# Mutational analysis of an antibody Fv against a bacteriocin immunity protein

The target is a bacteriocin immunity protein from Streptococcus suis.

Target sequence: METREKIMEELINLILNPTTTAEERKLLVAYKQEFERTRDTERTILALAESIRKLAVRNVFYRISLSPGLSQFYKKISAYGEWEKNLGRGLIATGIIR

Starting Fv, numbered sequentially along each chain: VH: QVQLVQSGAEVKKPGASVKVSCKAFGYTFTDAVIHWVRQAPGQGLEWVGWIDPENGQTNYAQKFQGRVTMTRDTSISTAYMELSRLRSDDTAVYYCARQFMNRVHMDIWGQGTMVTVSS VL: DIQMTQSPSSVSASVGDRVTIACRASESVDFLLNWYQQRPGKAPQLLIYAANKLQSGVPSRFSGSGSGTDFTLTINSLQPEDFATYYCQQQFSDAITFGGGTKLEIK

Predicted structure:
Amino acid sequence: METREKIMEELINLILNPTTTAEERKLLVAYKQEFERTRDTERTILALAESIRKLAVRNVFYRISLSPGLSQFYKKISAYGEWEKNLGRGLIATGIIR
Amino acid sequence: QVQLVQSGAEVKKPGASVKVSCKAFGYTFTDAVIHWVRQAPGQGLEWVGWIDPENGQTNYAQKFQGRVTMTRDTSISTAYMELSRLRSDDTAVYYCARQFMNRVHMDIWGQGTMVTVSS
Amino acid sequence: DIQMTQSPSSVSASVGDRVTIACRASESVDFLLNWYQQRPGKAPQLLIYAANKLQSGVPSRFSGSGSGTDFTLTINSLQPEDFATYYCQQQFSDAITFGGGTKLEIK
């Protein structure tokens, strides 16, 4: 329902999580600030998912993995991103679609 | 009541190892990481590392890499810190402290365990 | 590691005074800064978390402020029980660090 508010709540919880790495936390804080600056939730979620994906790919190269919380969060928002790509630009998911 | 209860004081010789325990009461042990923080006599607080009791993942301060091992036994809600190849400057009070996964802080501390290393 | 510098290292003050303790981080820790109080012979106790949030049971005469690299703990109307050492601590990086502490002595 309040997709933006739910994403922001999970983002803050991950920033607070002690098992989130410093590199992950830096990325999450940057996107927390971006969500506070802009009303374009859809594009910001897609950008966040892409940034986490790039980090995950880089981590595989170094034989490390995303923290457990960030991994779960990425699964949620990457599903949102795939749904948005398939439905076209401008469509905003409601709380009932997620 | 929520508390962390640590094992008793230890006196060790240089080169030995020490293992300090920290038993958790009054909360779900796997919901929080356990930090270890030490304080040498008259000195400030120094972070040693943390353990996630759910999966055993650890994160150690670089200074202690190779000498510290943190473990846990979830069946008795107990965390352990073992420090090897002790030297006199390891003399300190060692505290455990919990931090919930959605908190930025260590809210409950154990009473401390004095470890004295003397020749 | 992110270095945390506290000032002053000690302060002597009277009951009723306003005392301010500073903490500076060598790089941004955003809002992930905590303050602890440690009375002689006791374990540290959380006082302020997330820069400015008061832990449950802490008197309202304590307050925290700041973000990024510069943080302040303020005690309004100092009480005799406030005799203690105060530590800031950052939790932004993988290596958690504490400030060197500020010892508050009551005249």

All structures and mutational effects come from comparing computed predictions, and none is measured.

## 1. Light-chain D94Y

Light-chain Asp94, in CDR-L3, rests against target Thr21 and Ala22 and hydrogen-bonds to the Ala22 backbone. With D94Y in place, predicted binding is far weaker than for the starting design, which remains the incumbent. The mutant has no reliable pose, plausibly because tyrosine is too large to reproduce the close approach of aspartate.

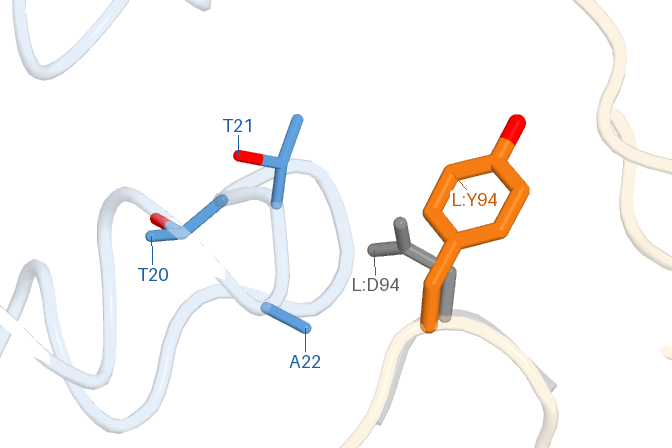
Light-chain D94Y overlaid on the incumbent's pose, with the old side chain gray, the new one orange, and target Thr20, Thr21 and Ala22 blue. In every panel, a dashed line is a polar contact in that particular model; a bond that most other predictions lack is treated as absent in the text.

## 2. Heavy-chain V33E and N102W

Heavy-chain Val33, in CDR-H1, lies against target Pro18, while Asn102 in CDR-H3 grazes target Asn13 and Leu16. Upon mutation to glutamate and tryptophan, respectively, the complex is predicted to form much less readily. No dependable arrangement emerges. Either a charge beside the nonpolar proline ring or the added bulk could be responsible.

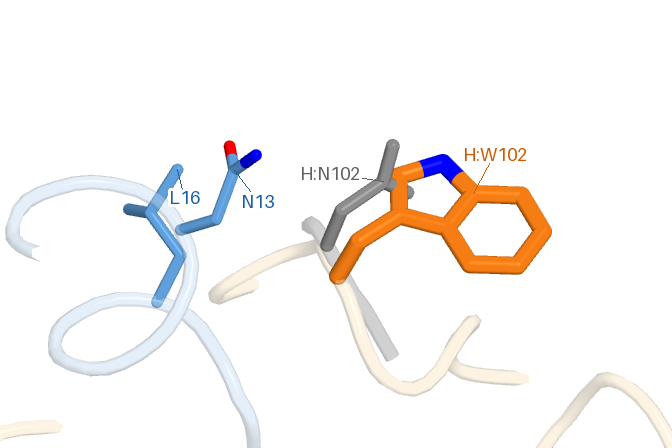
Heavy-chain N102W overlaid on the incumbent's pose, with target Asn13 and Leu16.

## 3. Heavy-chain V33Y and W50L

Heavy-chain Val33 and Trp50, the latter in CDR-H2, meet the target loop at Pro18 and Thr19, respectively. When V33Y and W50L are applied, modelled contact with the target weakens greatly. The Fv cannot be placed with confidence. Enlarging one side chain while shrinking the other may spoil the surface that receives this loop.

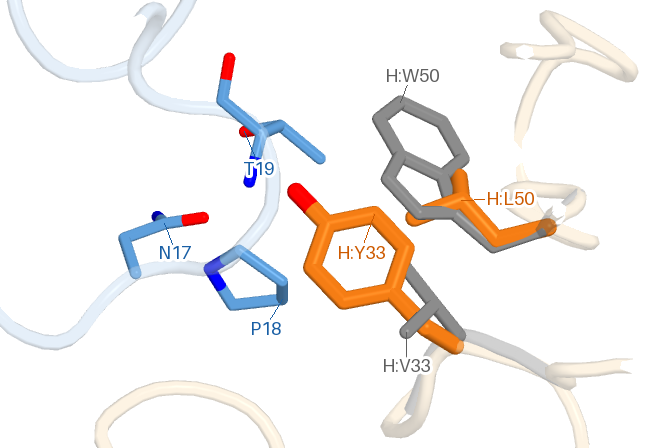
Heavy-chain V33Y and W50L overlaid on the incumbent's pose, with target Asn17, Pro18 and Thr19.

## 4. Heavy-chain W50H

This mutant changes only heavy-chain Trp50, the partner of target Thr19. With W50H in place, binding is expected to be weaker than for the incumbent. The pose is uncertain, but the smaller, more polar histidine ring probably cannot replace the broad packing surface of tryptophan.

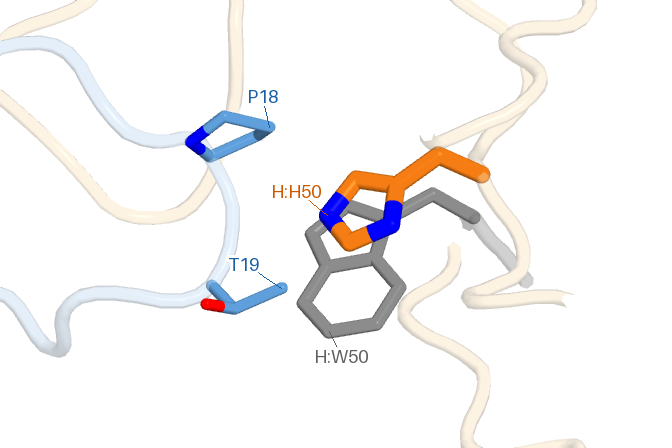
Heavy-chain W50H with target Pro18 and Thr19.

## 5. Heavy-chain V33L and light-chain D94T

Heavy-chain Val33 touches target Pro18, and light-chain Asp94 engages target Thr21 and Ala22. Upon introduction of V33L and D94T, the modelled complex forms far less readily. It has no trustworthy geometry. Threonine may fail to keep the hydrogen bond to Ala22, although the longer leucine could also contribute.

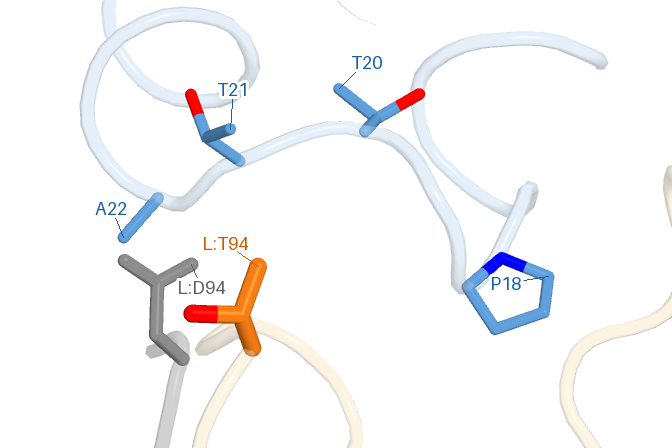
Light-chain D94T with target Pro18, Thr20, Thr21 and Ala22.

## 6. Heavy-chain R103Q and light-chain F92Y

Heavy-chain Arg103, in CDR-H3, only brushes target Leu16 and Pro18. Light-chain Phe92, in CDR-L3, lies along target Arg25 and Lys26, and its backbone hydrogen-bonds to Arg25. When R103Q and F92Y are applied, contact with the target is predicted to weaken sharply. No credible pose results, and the cost of the lost charge cannot be separated from that of the added hydroxyl.

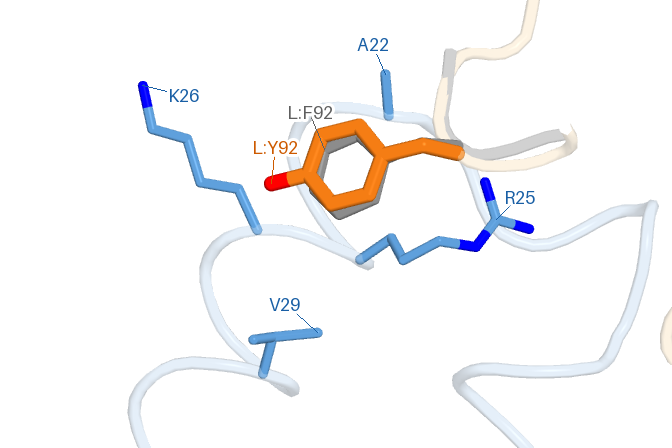
Light-chain F92Y overlaid on the incumbent's pose, with target Ala22, Arg25, Lys26 and Val29.

## 7. Heavy-chain D52T and H105E

Heavy-chain Asp52, in CDR-H2, just reaches target Thr19, while His105 in CDR-H3 has no persistent target contact. With D52T and H105E in place, predicted binding is far stronger, and this mutant becomes the incumbent. Thr52 remains marginal to Thr19, and Glu105 finds no steady partner on the target. The contacts do not explain the gain, and neither mutation can be credited alone.

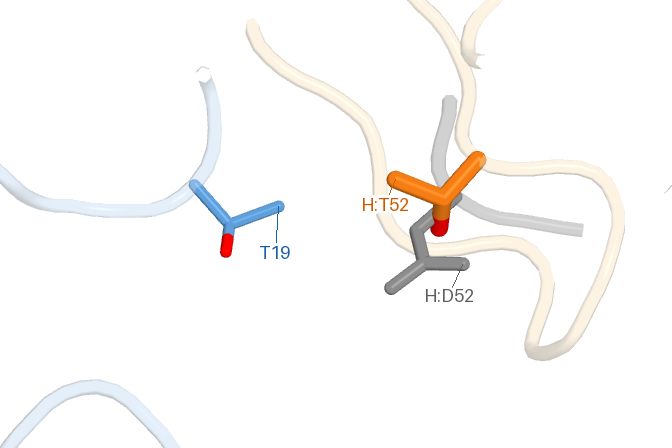
Heavy-chain D52T with target Thr19.

## 8. Heavy-chain F100Y and N102W

In CDR-H3, heavy-chain Phe100 skims target Pro18, and heavy-chain Asn102 lightly touches target Asn13 and Leu16. Upon introduction of F100Y and N102W, the complex is expected to form much less readily than with the new incumbent. Its geometry is unresolved. N102W also features in the second mutant, which hints that tryptophan crowds this site, though neither mutant isolates it.

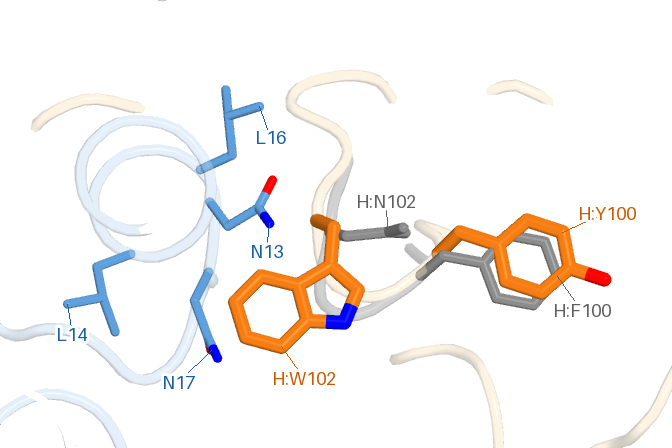
Heavy-chain F100Y and N102W with target Asn13, Leu14, Leu16 and Asn17.

## 9. Heavy-chain Q57H and light-chain F31Y

Heavy-chain Gln57, in CDR-H2, grazes target Thr19, while light-chain Phe31, in CDR-L1, nestles against target Ile15, Leu16 and Lys32. When Q57H and F31Y are applied, contact with the target is predicted to weaken. His57 has no lasting target contact, and Tyr31 retains only Leu16. A hydroxyl may suit this largely nonpolar patch poorly, but the heavy-chain mutation could share the cost.

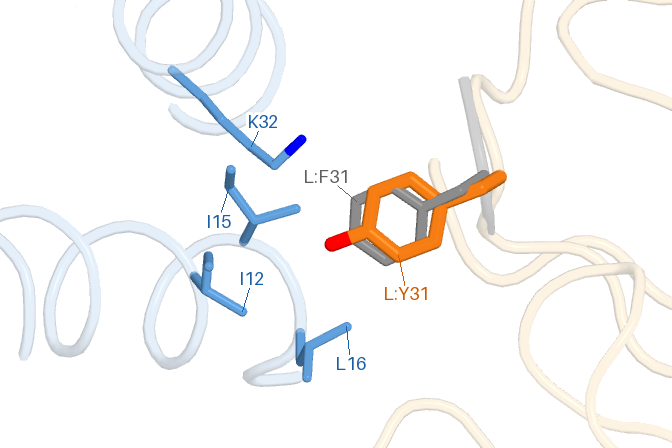
Light-chain F31Y with target Ile12, Ile15, Leu16 and Lys32.

## 10. Light-chain Q91A

Light-chain Gln91, in CDR-L3, makes only glancing contact with target Arg25. With Q91A in place, computed binding is stronger than for the incumbent, and the mutation is carried forward. Ala91 is similarly peripheral, but light-chain Leu32 now leans on target Arg25, while light-chain Asp94 loses its packing against target Ala22. The smaller side chain may act indirectly, letting neighbouring residues settle against the helix.

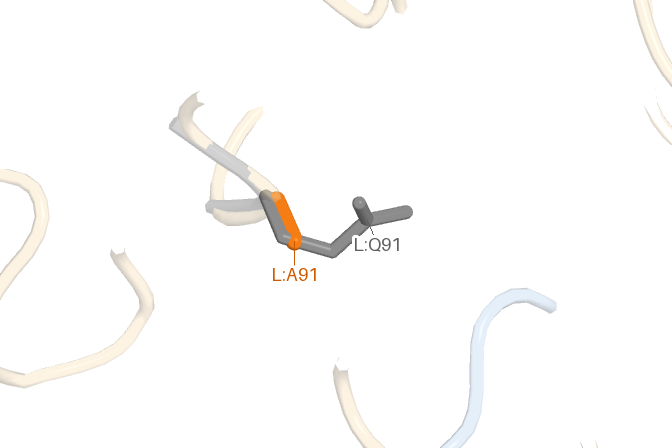
Close-up of light-chain Q91A, with no target residue near enough to be drawn.

## 11. Light-chain D30I

Light-chain Asp30, in CDR-L1, sits against target Val29. Upon mutation to isoleucine, the complex is predicted to form less readily. Ile30 still meets Val29, but heavy-chain Val104 loses target Leu16 and light-chain Phe31 loses target Ile15. Although isoleucine is chemically well matched to valine, its branched bulk appears to disturb packing elsewhere.

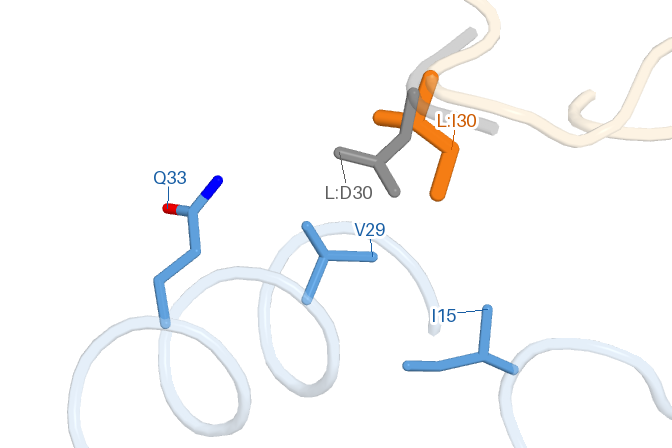
Light-chain D30I with target Ile15, Val29 and Gln33.

## 12. Heavy-chain T52Y and light-chain S93G

Heavy-chain Thr52 brushes target Thr19, and light-chain Ser93, in CDR-L3, just reaches target Ala22 and Arg25. When T52Y and S93G are applied, contact with the target is expected to strengthen, and both mutations join the incumbent. The new residues keep the same faint contacts, which leaves the gain unexplained. Glycine might let CDR-L3 adopt a more favourable backbone conformation, but tyrosine could equally be responsible.

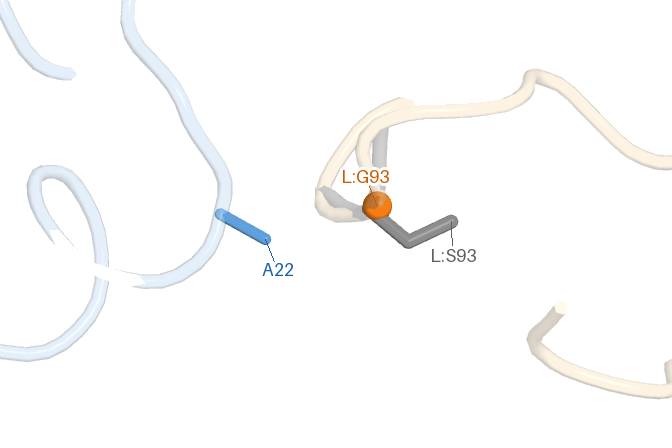
Light-chain S93G with target Ala22.

## 13. Heavy-chain E105A

Heavy-chain Glu105 has no sustained contact with the target. With E105A in place, predicted binding is about the same as for the incumbent, which keeps glutamate. Ala105 is likewise unengaged, so the carboxylate seems dispensable. The seventh mutant's gain may therefore reflect the removal of histidine or the change at heavy-chain position 52.

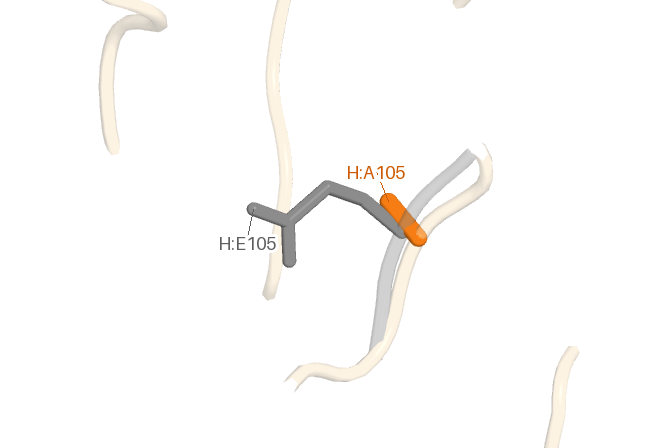
Close-up of heavy-chain E105A, with no target residue near enough to be drawn.

## 14. Heavy-chain V104W

Heavy-chain Val104, in CDR-H3, presses against target Leu16. Upon mutation to tryptophan, the modelled complex forms far less readily. Trp104 still touches Leu16, so the contact alone does not explain the loss. The large indole probably fits poorly in a space suited to a compact aliphatic side chain.

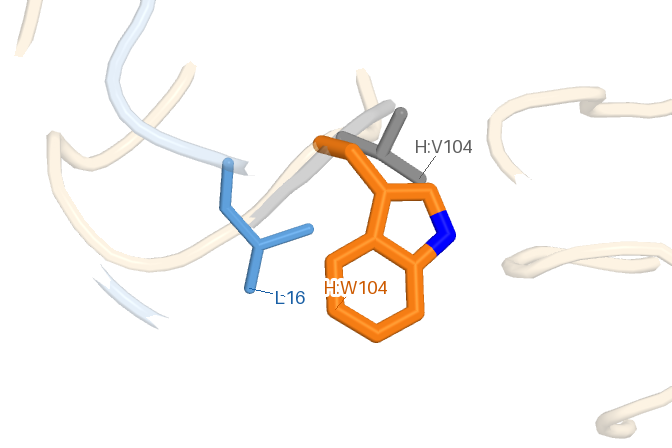
Heavy-chain V104W with target Leu16.

## 15. Heavy-chain V33L and Q99N

Heavy-chain Val33 and Gln99, the latter in CDR-H3, both abut target Pro18. When V33L and Q99N are applied, contact with the target is predicted to weaken, so the incumbent stands. Both new residues still reach Pro18, but heavy-chain Trp50 loses the contact it has with that proline in the incumbent, while heavy-chain Met101 gains target Thr19. Lengthening one side chain and shortening the other may seat the target loop less snugly.

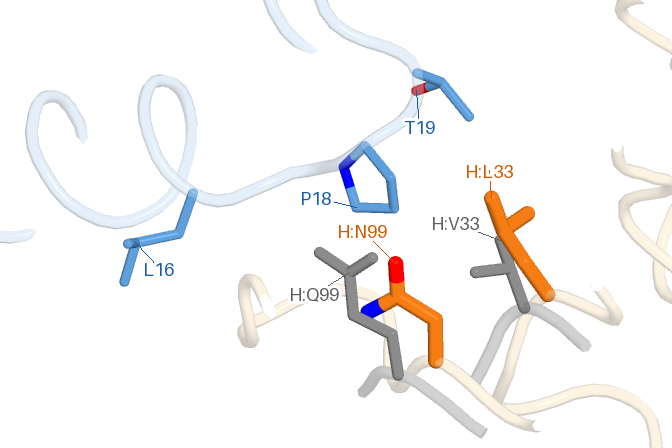
Heavy-chain V33L and Q99N with target Leu16, Pro18 and Thr19.

## The resulting design

The twelfth mutant is the best overall, with far stronger predicted binding than the starting Fv. Relative to that design, it carries heavy-chain D52Y and H105E and light-chain Q91A and S93G.

Final Fv: VH: QVQLVQSGAEVKKPGASVKVSCKAFGYTFTDAVIHWVRQAPGQGLEWVGWIYPENGQTNYAQKFQGRVTMTRDTSISTAYMELSRLRSDDTAVYYCARQFMNRVEMDIWGQGTMVTVSS VL: DIQMTQSPSSVSASVGDRVTIACRASESVDFLLNWYQQRPGKAPQLLIYAANKLQSGVPSRFSGSGSGTDFTLTINSLQPEDFATYYCQQAFGDAITFGGGTKLEIK

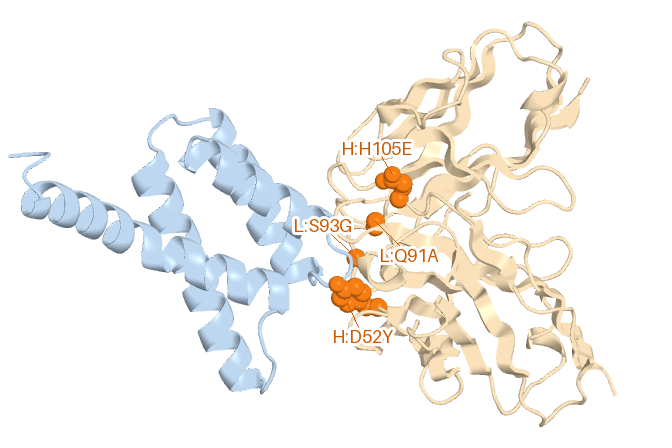
The whole final complex, with the target pale blue, the Fv pale orange, and side chains that differ from the start as orange spheres.

## What the predictions favour

In the confidently modelled final interface, the heavy chain holds the target loop. Heavy-chain Val33, Trp50, Gln99 and Met101 gather around target Pro18, with Trp50 also covering target Thr19, and heavy-chain Val104 meets target Leu16. The predictions favour a broad aromatic ring at heavy-chain position 50 and a compact nonpolar residue at 104. They also support keeping Val33 and Gln99, although these are changed only in double mutants, and Met101 is untested.

The light chain covers the adjoining helical surface. Its Phe31 meets target Ile15 and Leu16, its Leu32 meets target Ile15, and its Asp30 meets target Val29. Light-chain Phe92 lies on target Arg25 and Lys26 and hydrogen-bonds to Arg25 through its backbone, while light-chain Asp94 hydrogen-bonds to the backbone of target Ala22. The favoured light-chain pattern is a short, polar aspartate at 30 and 94 and, more tentatively, phenylalanine over tyrosine at 31 and 92.

The predicted gains come from positions with little or no target contact: alanine at light-chain 91, and paired changes involving heavy-chain 52 with heavy-chain 105 or light-chain 93. The predictions thus favour adjusting the periphery while preserving the central contacts, and avoiding a smaller residue at heavy-chain 50 or added bulk at light-chain 30 and 94, heavy-chain 104 and possibly heavy-chain 33 and 102.